# Designing a small binder for shikimate kinase

The target is shikimate kinase from Pseudomonadota, an enzyme in the pathway to aromatic amino acids.

Target sequence: MLTVVHINGPINSGKTTLGRALSEALPRAFFIDGDDHDAPDDAPLGVRIEAALGRIETEIARAQGCYLVVAYPLDEADHRRLKEAADRKGARFLVLTLAPPLEVALADRGARTLSREEKNRIVEMYDEGYHARPFSDLILDTSVSSLPGTIEAARAMILAINL

The binder is a 69-residue miniprotein.

Starting design: SDVVPLEVNLDRATPAARRYFARLLDRSRRTGRDVLAFIDGVLVRARLVRDPATGQRFVPMILEFGAEQ

Predicted structure:
Amino acid sequence: MLTVVHINGPINSGKTTLGRALSEALPRAFFIDGDDHDAPDDAPLGVRIEAALGRIETEIARAQGCYLVVAYPLDEADHRRLKEAADRKGARFLVLTLAPPLEVALADRGARTLSREEKNRIVEMYDEGYHARPFSDLILDTSVSSLPGTIEAARAMILAINL
Amino acid sequence: SDVVPLEVNLDRATPAARRYFARLLDRSRRTGRDVLAFIDGVLVRARLVRDPATGQRFVPMILEFGAEQ
Repeated sequence: MLTVVHINGPINSGKTTLGRALSEALPRAFFIDGDDHDAPDDAPLGVRIEAALGRIETEIARAQGCYLVVAYPLDEADHRRLKEAADRKGARFLVLTLAPPLEVALADRGARTLSREEKNRIVEMYDEGYHARPFSDLILDTSVSSLPGTIEAARAMILAINL
Repeated sequence: SDVVPLEVNLDRATPAARRYFARLLDRSRRTGRDVLAFIDGVLVRARLVRDPATGQRFVPMILEFGAEQ
């Protein structure tokens, strides 16, 4: 039986980094980044969101193996939509929410500096509750531990709650 | 050792997982100590950060890896 592990969280919460590493640590697991859709970068926002969600639905339907790890932010409607896709597949759907403190997400955490627009969007996402979604199965503060420790904790908890 | 704070939503867990975590938390509560547990063959130290209130969905926990055993 397939388990979809959906990694939710605000921009710069570490979704892609943790998701890729977690897929390498889980048995028979694959990783997709929801931002790797085919819509052009200059397409309207709704078109880009539909492309991302549609691709994730397709990958859930096609998935072969034990785990599919997906990195993409979730609101309530997106959660219902992807949960329904998992249900049609006969897969479990787990939501792992990354919740670093706002000031950590606003910091320069990678190879590039965040733009003012990106920082504004991060603040909006915290106001909208992306770090605290009530449909989460697990919420992790990614600011406290090393990446290896965070991976180990996420893996252990996913395996335990998926008993 | 790495300390990882997290919250788990037991309301969404399987019945088996709920029973597993309930036993760990009850033992920790009764003894006042961290619980040493195996999760997928990895020895971890777990403790309840605070008792969940009635109606609280998320149970705050701390996992510690690399503990001596």

The site comprises a target strand from Leu138 to Asp141, its flanking loops, and a helix from Gly149 to Ile161. The binder's first strand pairs with the target strand, while side chains from its sheet and helix cover the target helix. All structures and binding effects here are computed, not measured.

Every substitution is in the binder, and each mutant is built on the running best and compared with it.

## 1. What does Ile39 to Leu do?

The calculation rates it about even, so the starting design remains the running best. Both side chains reach from a binder loop to target Ala156. They are equally large and nonpolar, and the position of the branch seems to matter little.

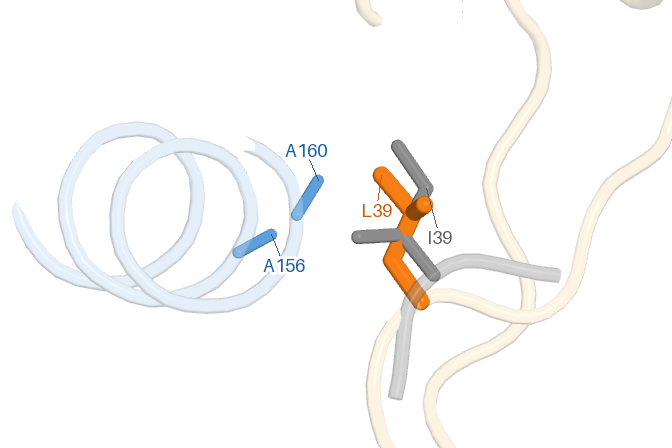
Ile39 to Leu near target Ala156 and Ala160, with the old side chain gray, the new one orange and target residues blue. Dashes in these pictures mark polar contacts in a single prediction; the text follows the consensus of the predictions, so the two can differ.

## 2. How do Leu6 to Ile, Arg12 to Glu, Asp40 to Tyr and Phe65 to Trp fare?

The mutant is strongly disfavored by the calculation and is dropped. No reliable complex emerges. In the running best, Leu6 rests against target Leu138, Leu140 and Met157, and Phe65 against the target helix. Arg12 and Asp40 form salt bridges with target Asp137 and Arg155, respectively. Glu12 would turn one attraction into repulsion and Tyr40 would remove the other, though no single cause is isolated.

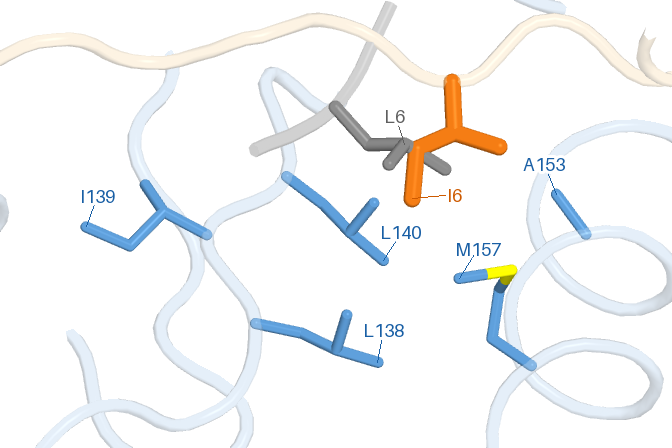
Leu6 to Ile among target Leu138, Leu140 and Met157.

## 3. What about Val3 to Arg, Glu7 to Leu, Tyr20 to Phe and Ile39 to Arg?

Together they are predicted to boost binding, and all four enter the running best. Leu7 keeps the backbone hydrogen bonding to target Ile139 and adds packing against it, plausibly a better match than charged glutamate. Arg3 preserves a backbone bond to target Ser145. Helix position 20 shifts from target Leu163 to Ala160, while Arg39 makes no lasting contact. The credit belongs to the group.

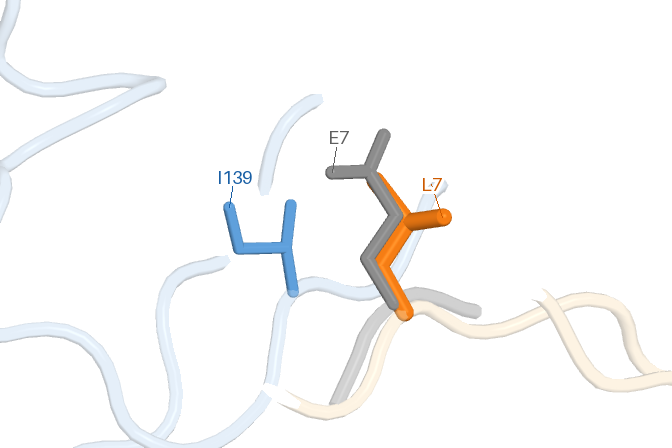
Glu7 to Leu beside target Ile139.

## 4. What follows from Val8 to Gln and Phe38 to Tyr?

The pair is much less likely to bind, by the model, and is set aside. Its placement on the target is uncertain. Val8 in the first strand contacts target Leu138, and Phe38 in the second covers target Ala156, Met157 and Ala160. Both replacements bring polar groups to nonpolar surfaces, where shedding water may be costly.

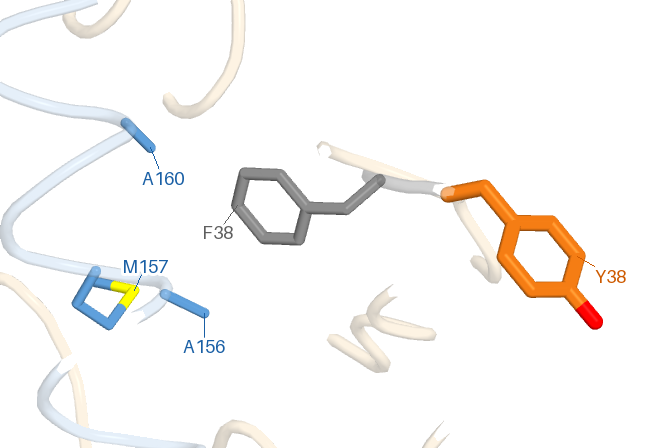
Phe38 to Tyr by target Ala156, Met157 and Ala160.

## 5. How does Leu63 to Gln compare?

It is inferior by the score, so leucine stays. From the binder's fourth strand, Leu63 lies against target Ala153 and Met157, whereas Gln63 only grazes target Glu152 and Ala153. This lone substitution suggests that the helix face prefers hydrocarbon to an amide.

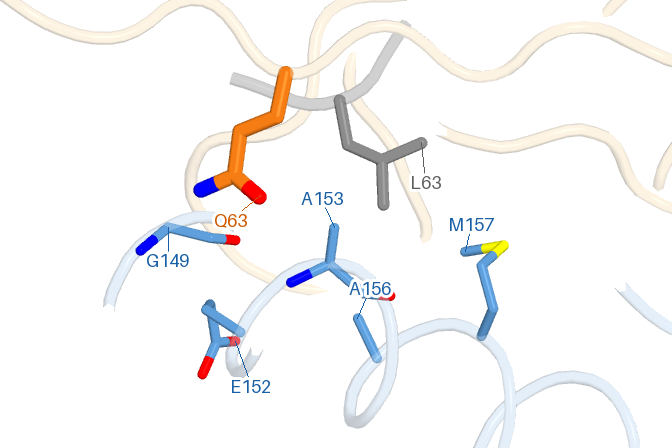
Leu63 to Gln near target Glu152, Ala153 and Met157.

## 6. What happens with Val4 to Thr and Thr14 to Ile?

They are predicted to diminish binding sharply, and neither is kept. The model finds no dependable arrangement. Val4 nestles among target Ser145, Gly149, Thr150 and Ala153; threonine has a similar shape but might bury an unpaired hydroxyl. Loop residue Thr14 only brushes target Arg92, yet its replacement cannot be ruled out as a cause.

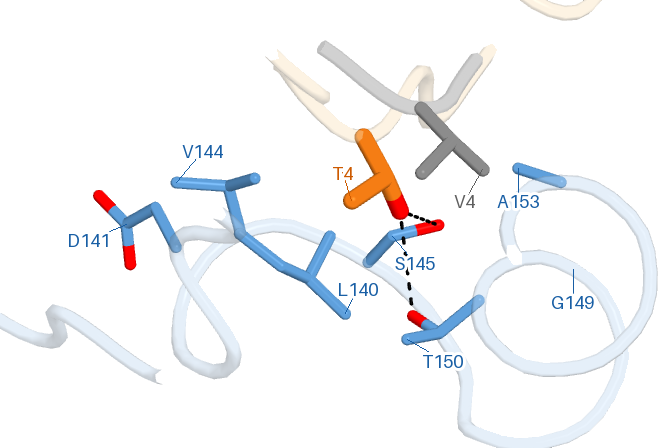
Val4 to Thr among target Ser145, Gly149, Thr150 and Ala153.

## 7. What is the effect of Arg3 to Thr?

The calculation heavily disfavors it, and Arg3 remains. The backbone bond to target Ser145 survives, and binder Phe65 even gains contact with target Gly149. The contacts do not explain this result.

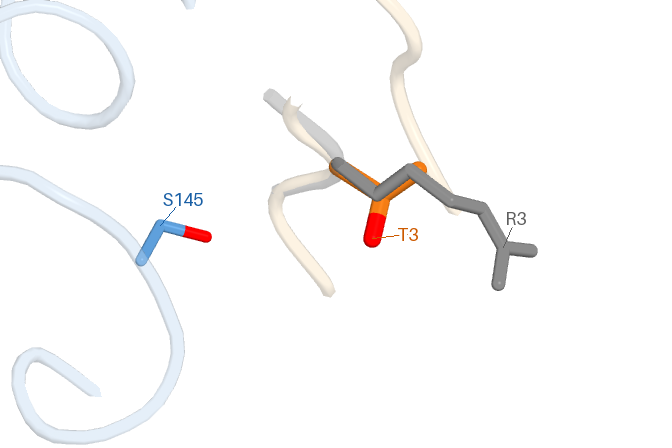
Arg3 to Thr beside target Ser145.

## 8. How do Arg3 to Lys, Leu6 to Arg, Asn9 to Phe and Thr14 to Ile perform?

This mutant is far inferior by the score and is discarded. With no trustworthy complex, the reasons are inferred from the old contacts. Arg6 would put a charge against target Leu140 and Met157. Asn9 hydrogen-bonds to the backbones of target Ser136 and Asp137, and a phenyl ring offers no polar group there. The other two substitutions may also contribute.

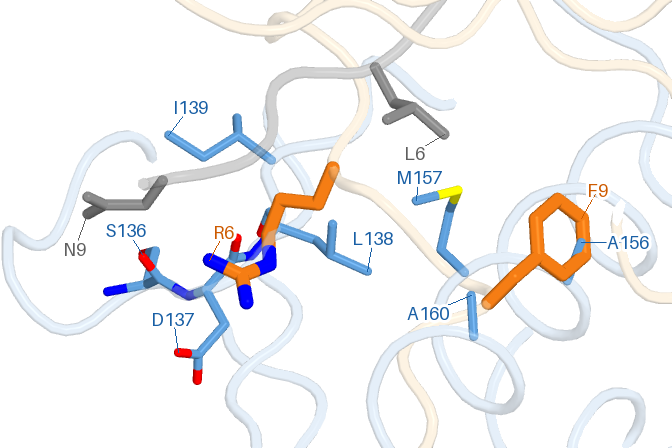
Leu6 to Arg and Asn9 to Phe, laid onto the earlier design's pose, near target Ser136, Asp137, Leu138 and Met157.

## 9. What does Pro5 to Arg change?

It is more likely to bind, by the model, and becomes the running best. Pro5 leans on target Val144, whereas Arg5 forms a backbone hydrogen bond with target Asp141. Proline lacks a backbone NH, so replacing it probably lets the strand pairing extend. The gain comes even though Arg3 loses its bond to target Ser145 and Val8 its contact with target Leu138.

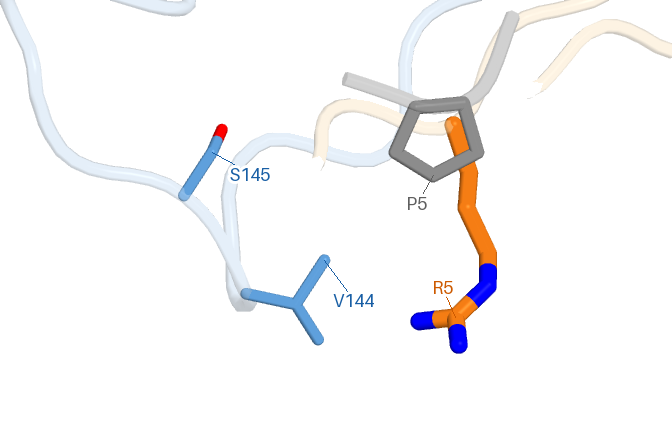
Pro5 to Arg near target Val144 and Ser145.

## 10. Where do Ala37 to Ile and Phe65 to Tyr lead?

The pair is disfavored by the calculation and is not adopted. Tyr65 touches target Glu152 and Ala153 just as phenylalanine does, and position 37 has no persistent target contact with either side chain. Small shifts elsewhere leave the cause unclear.

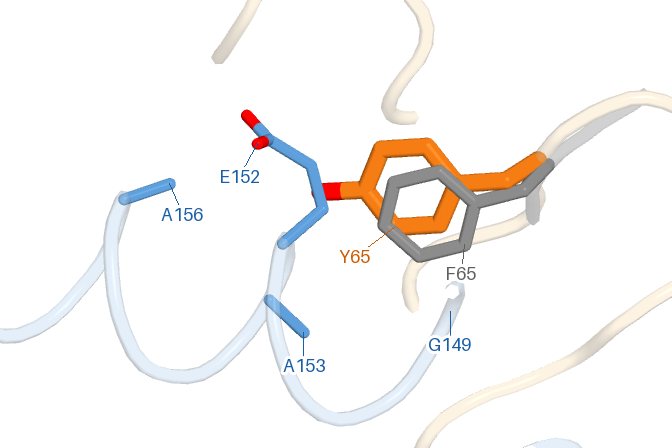
Phe65 to Tyr near target Glu152 and Ala153.

## 11. How does Leu6 to Trp turn out?

It is predicted to diminish binding greatly, so Leu6 stays. Tryptophan retains target Leu138, Leu140 and Met157 as neighbors and also reaches target Leu96, Ala153 and Ala154. Wider contact need not mean a better fit: the bulky ring may crowd the groove between the target's strand and helix.

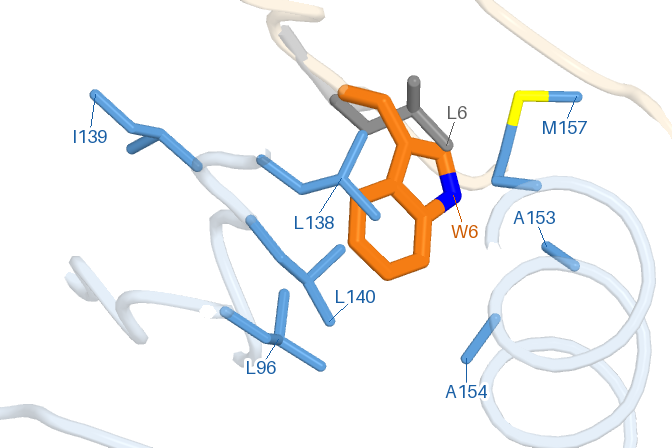
Leu6 to Trp among target Leu96, Leu138, Leu140 and Met157.

## 12. What comes of Thr14 to Ser and Asp26 to Arg?

Predicted binding is essentially unchanged, and the running best stands. Thr14 hydrogen-bonds to the backbone of target Leu163, while Ser14 merely skims target Ile161, so that bond appears dispensable. Position 26, in the binder helix, holds no regular target contact with either charge.

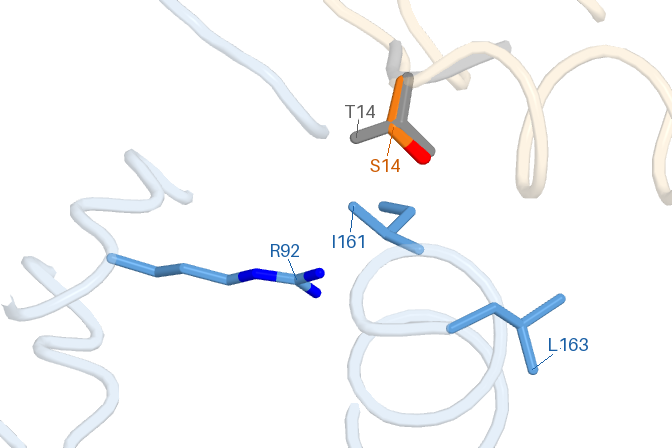
Thr14 to Ser near target Ile161 and Leu163.

## 13. What about Leu6 to Arg, Leu7 to Ile, Phe20 to Leu and Phe38 to Lys?

The model makes this mutant far less likely to bind, and it goes no further. No convincing docked structure results. Arg6 and Lys38 would put charges where nonpolar residues meet target Met157, a plausible penalty. Leu7's packing against target Ile139 and Phe20's against target Ala160 and Leu163 could also suffer.

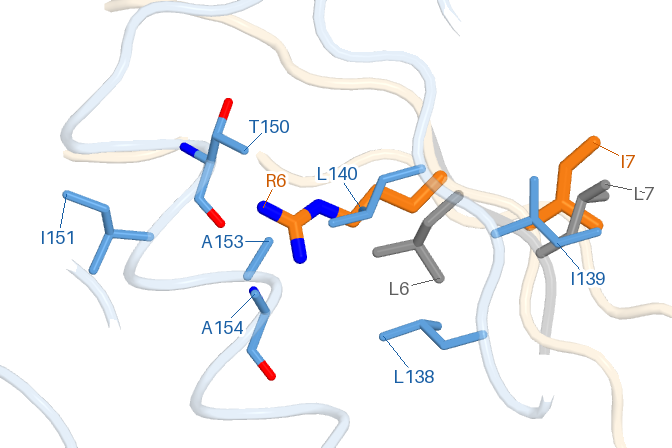
Leu6 to Arg and Leu7 to Ile, laid onto the earlier design's pose, near target Leu138, Ile139 and Leu140.

## 14. How do Arg3 to Ile, Leu36 to Gln, Arg39 to Gln and Met61 to Leu compare?

The set is inferior by the score and is left behind. Before and after, position 3 hardly reaches target Val144 and Ser145, position 61 rests on target Met157, and positions 36 and 39 lack consistent target contacts. The interface offers no clear explanation.

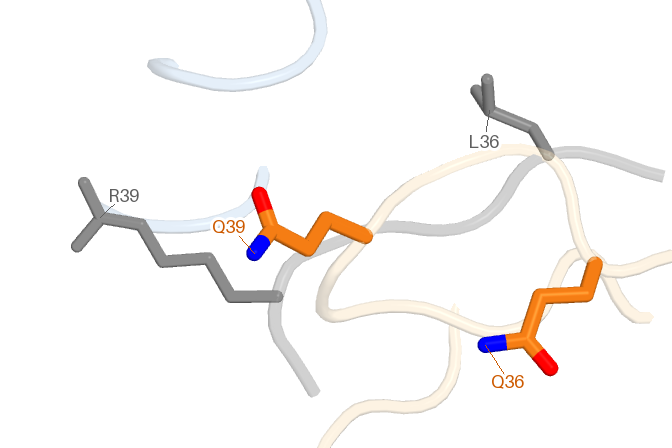
Arg39 to Gln and Leu36 to Gln, with the old binder laid onto the new pose and no target residue close enough to draw.

## 15. What do Pro60 to Ala and Phe65 to Tyr do?

The calculation favors them, and both join the running best. Tyr65 adds target Gly149 to its contacts with Glu152 and Ala153. Binder Asp2 gains a bond to the Gly149 backbone, and binder Phe21 reaches target Ala160. Position 60 has no stable target contact, but removing proline might relax the fourth strand. Tyr65 also appears in the disfavored mutant 10, so it cannot claim the gain alone.

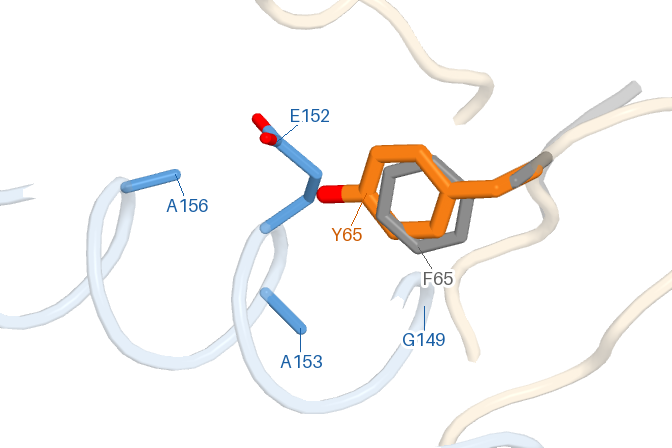
Phe65 to Tyr near target Gly149, Glu152 and Ala153.

## 16. What results from Leu6 to Met, Leu7 to Ile, Asp40 to Leu and Tyr65 to Phe?

They are predicted to diminish binding substantially, and none is retained. Met6 adds contact with target Ala153, while Ile7 and Phe65 keep their predecessors' partners. Leu40 meets target Ala156 and removes a negative charge near target Glu152. These changes look harmless, but elsewhere binder Asp2, Arg39 and Gln56 lose contacts with target Gly149, Ala156 and Pro134, respectively. The fit may have shifted, with no one substitution identifiable as the cause.

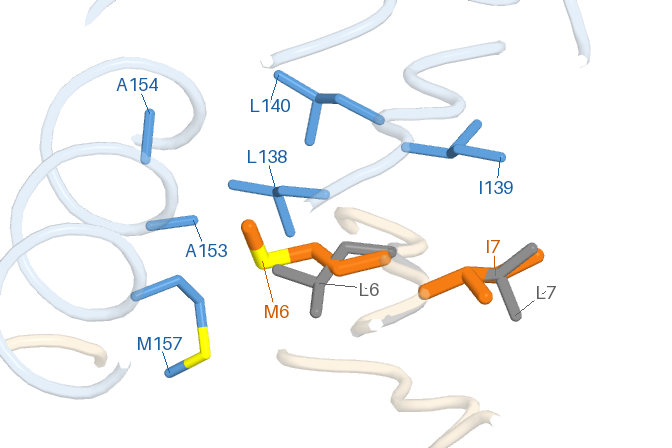
Leu6 to Met and Leu7 to Ile near target Leu138, Ile139, Leu140 and Met157.

## What does this target want from a binder?

The overall best is mutant 15, far superior to the start by the score and with a confidently modelled interface. It carries Val3 to Arg, Pro5 to Arg, Glu7 to Leu, Tyr20 to Phe, Ile39 to Arg, Pro60 to Ala and Phe65 to Tyr.

Final design: SDRVRLLVNLDRATPAARRFFARLLDRSRRTGRDVLAFRDGVLVRARLVRDPATGQRFVAMILEYGAEQ

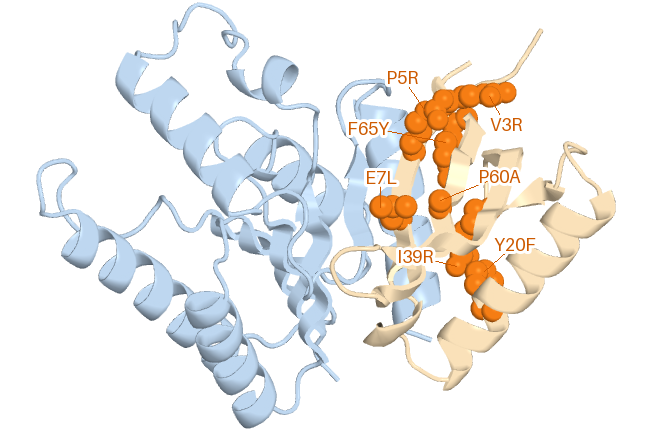
The final complex, with the target pale blue, the binder pale orange and side chains that differ from the start as orange spheres.

The predictions favor strand pairing from binder positions 5, 7 and 9 to target Asp141, Ile139 and Asp137. Polar residues flank it, with binder Asp2 bonding to target Ser146 and Gly149, and binder Arg12 forming a salt bridge with target Asp137.

They also favor a nonpolar core: binder Leu6 in the groove, Leu7 against target Ile139, and Val4, Val8, Phe20, Phe21, Phe38, Met61 and Leu63 along the target helix, with an aromatic ring at 65. Many of these assignments rest on contacts or grouped substitutions.

Single substitutions argue against threonine at binder position 3, proline at 5, tryptophan at 6 and glutamine at 63. Grouped ones suggest avoiding charged or polar side chains at 4, 6, 8 and 38. Every mutant that replaces Leu6 is strongly disfavored by the calculation.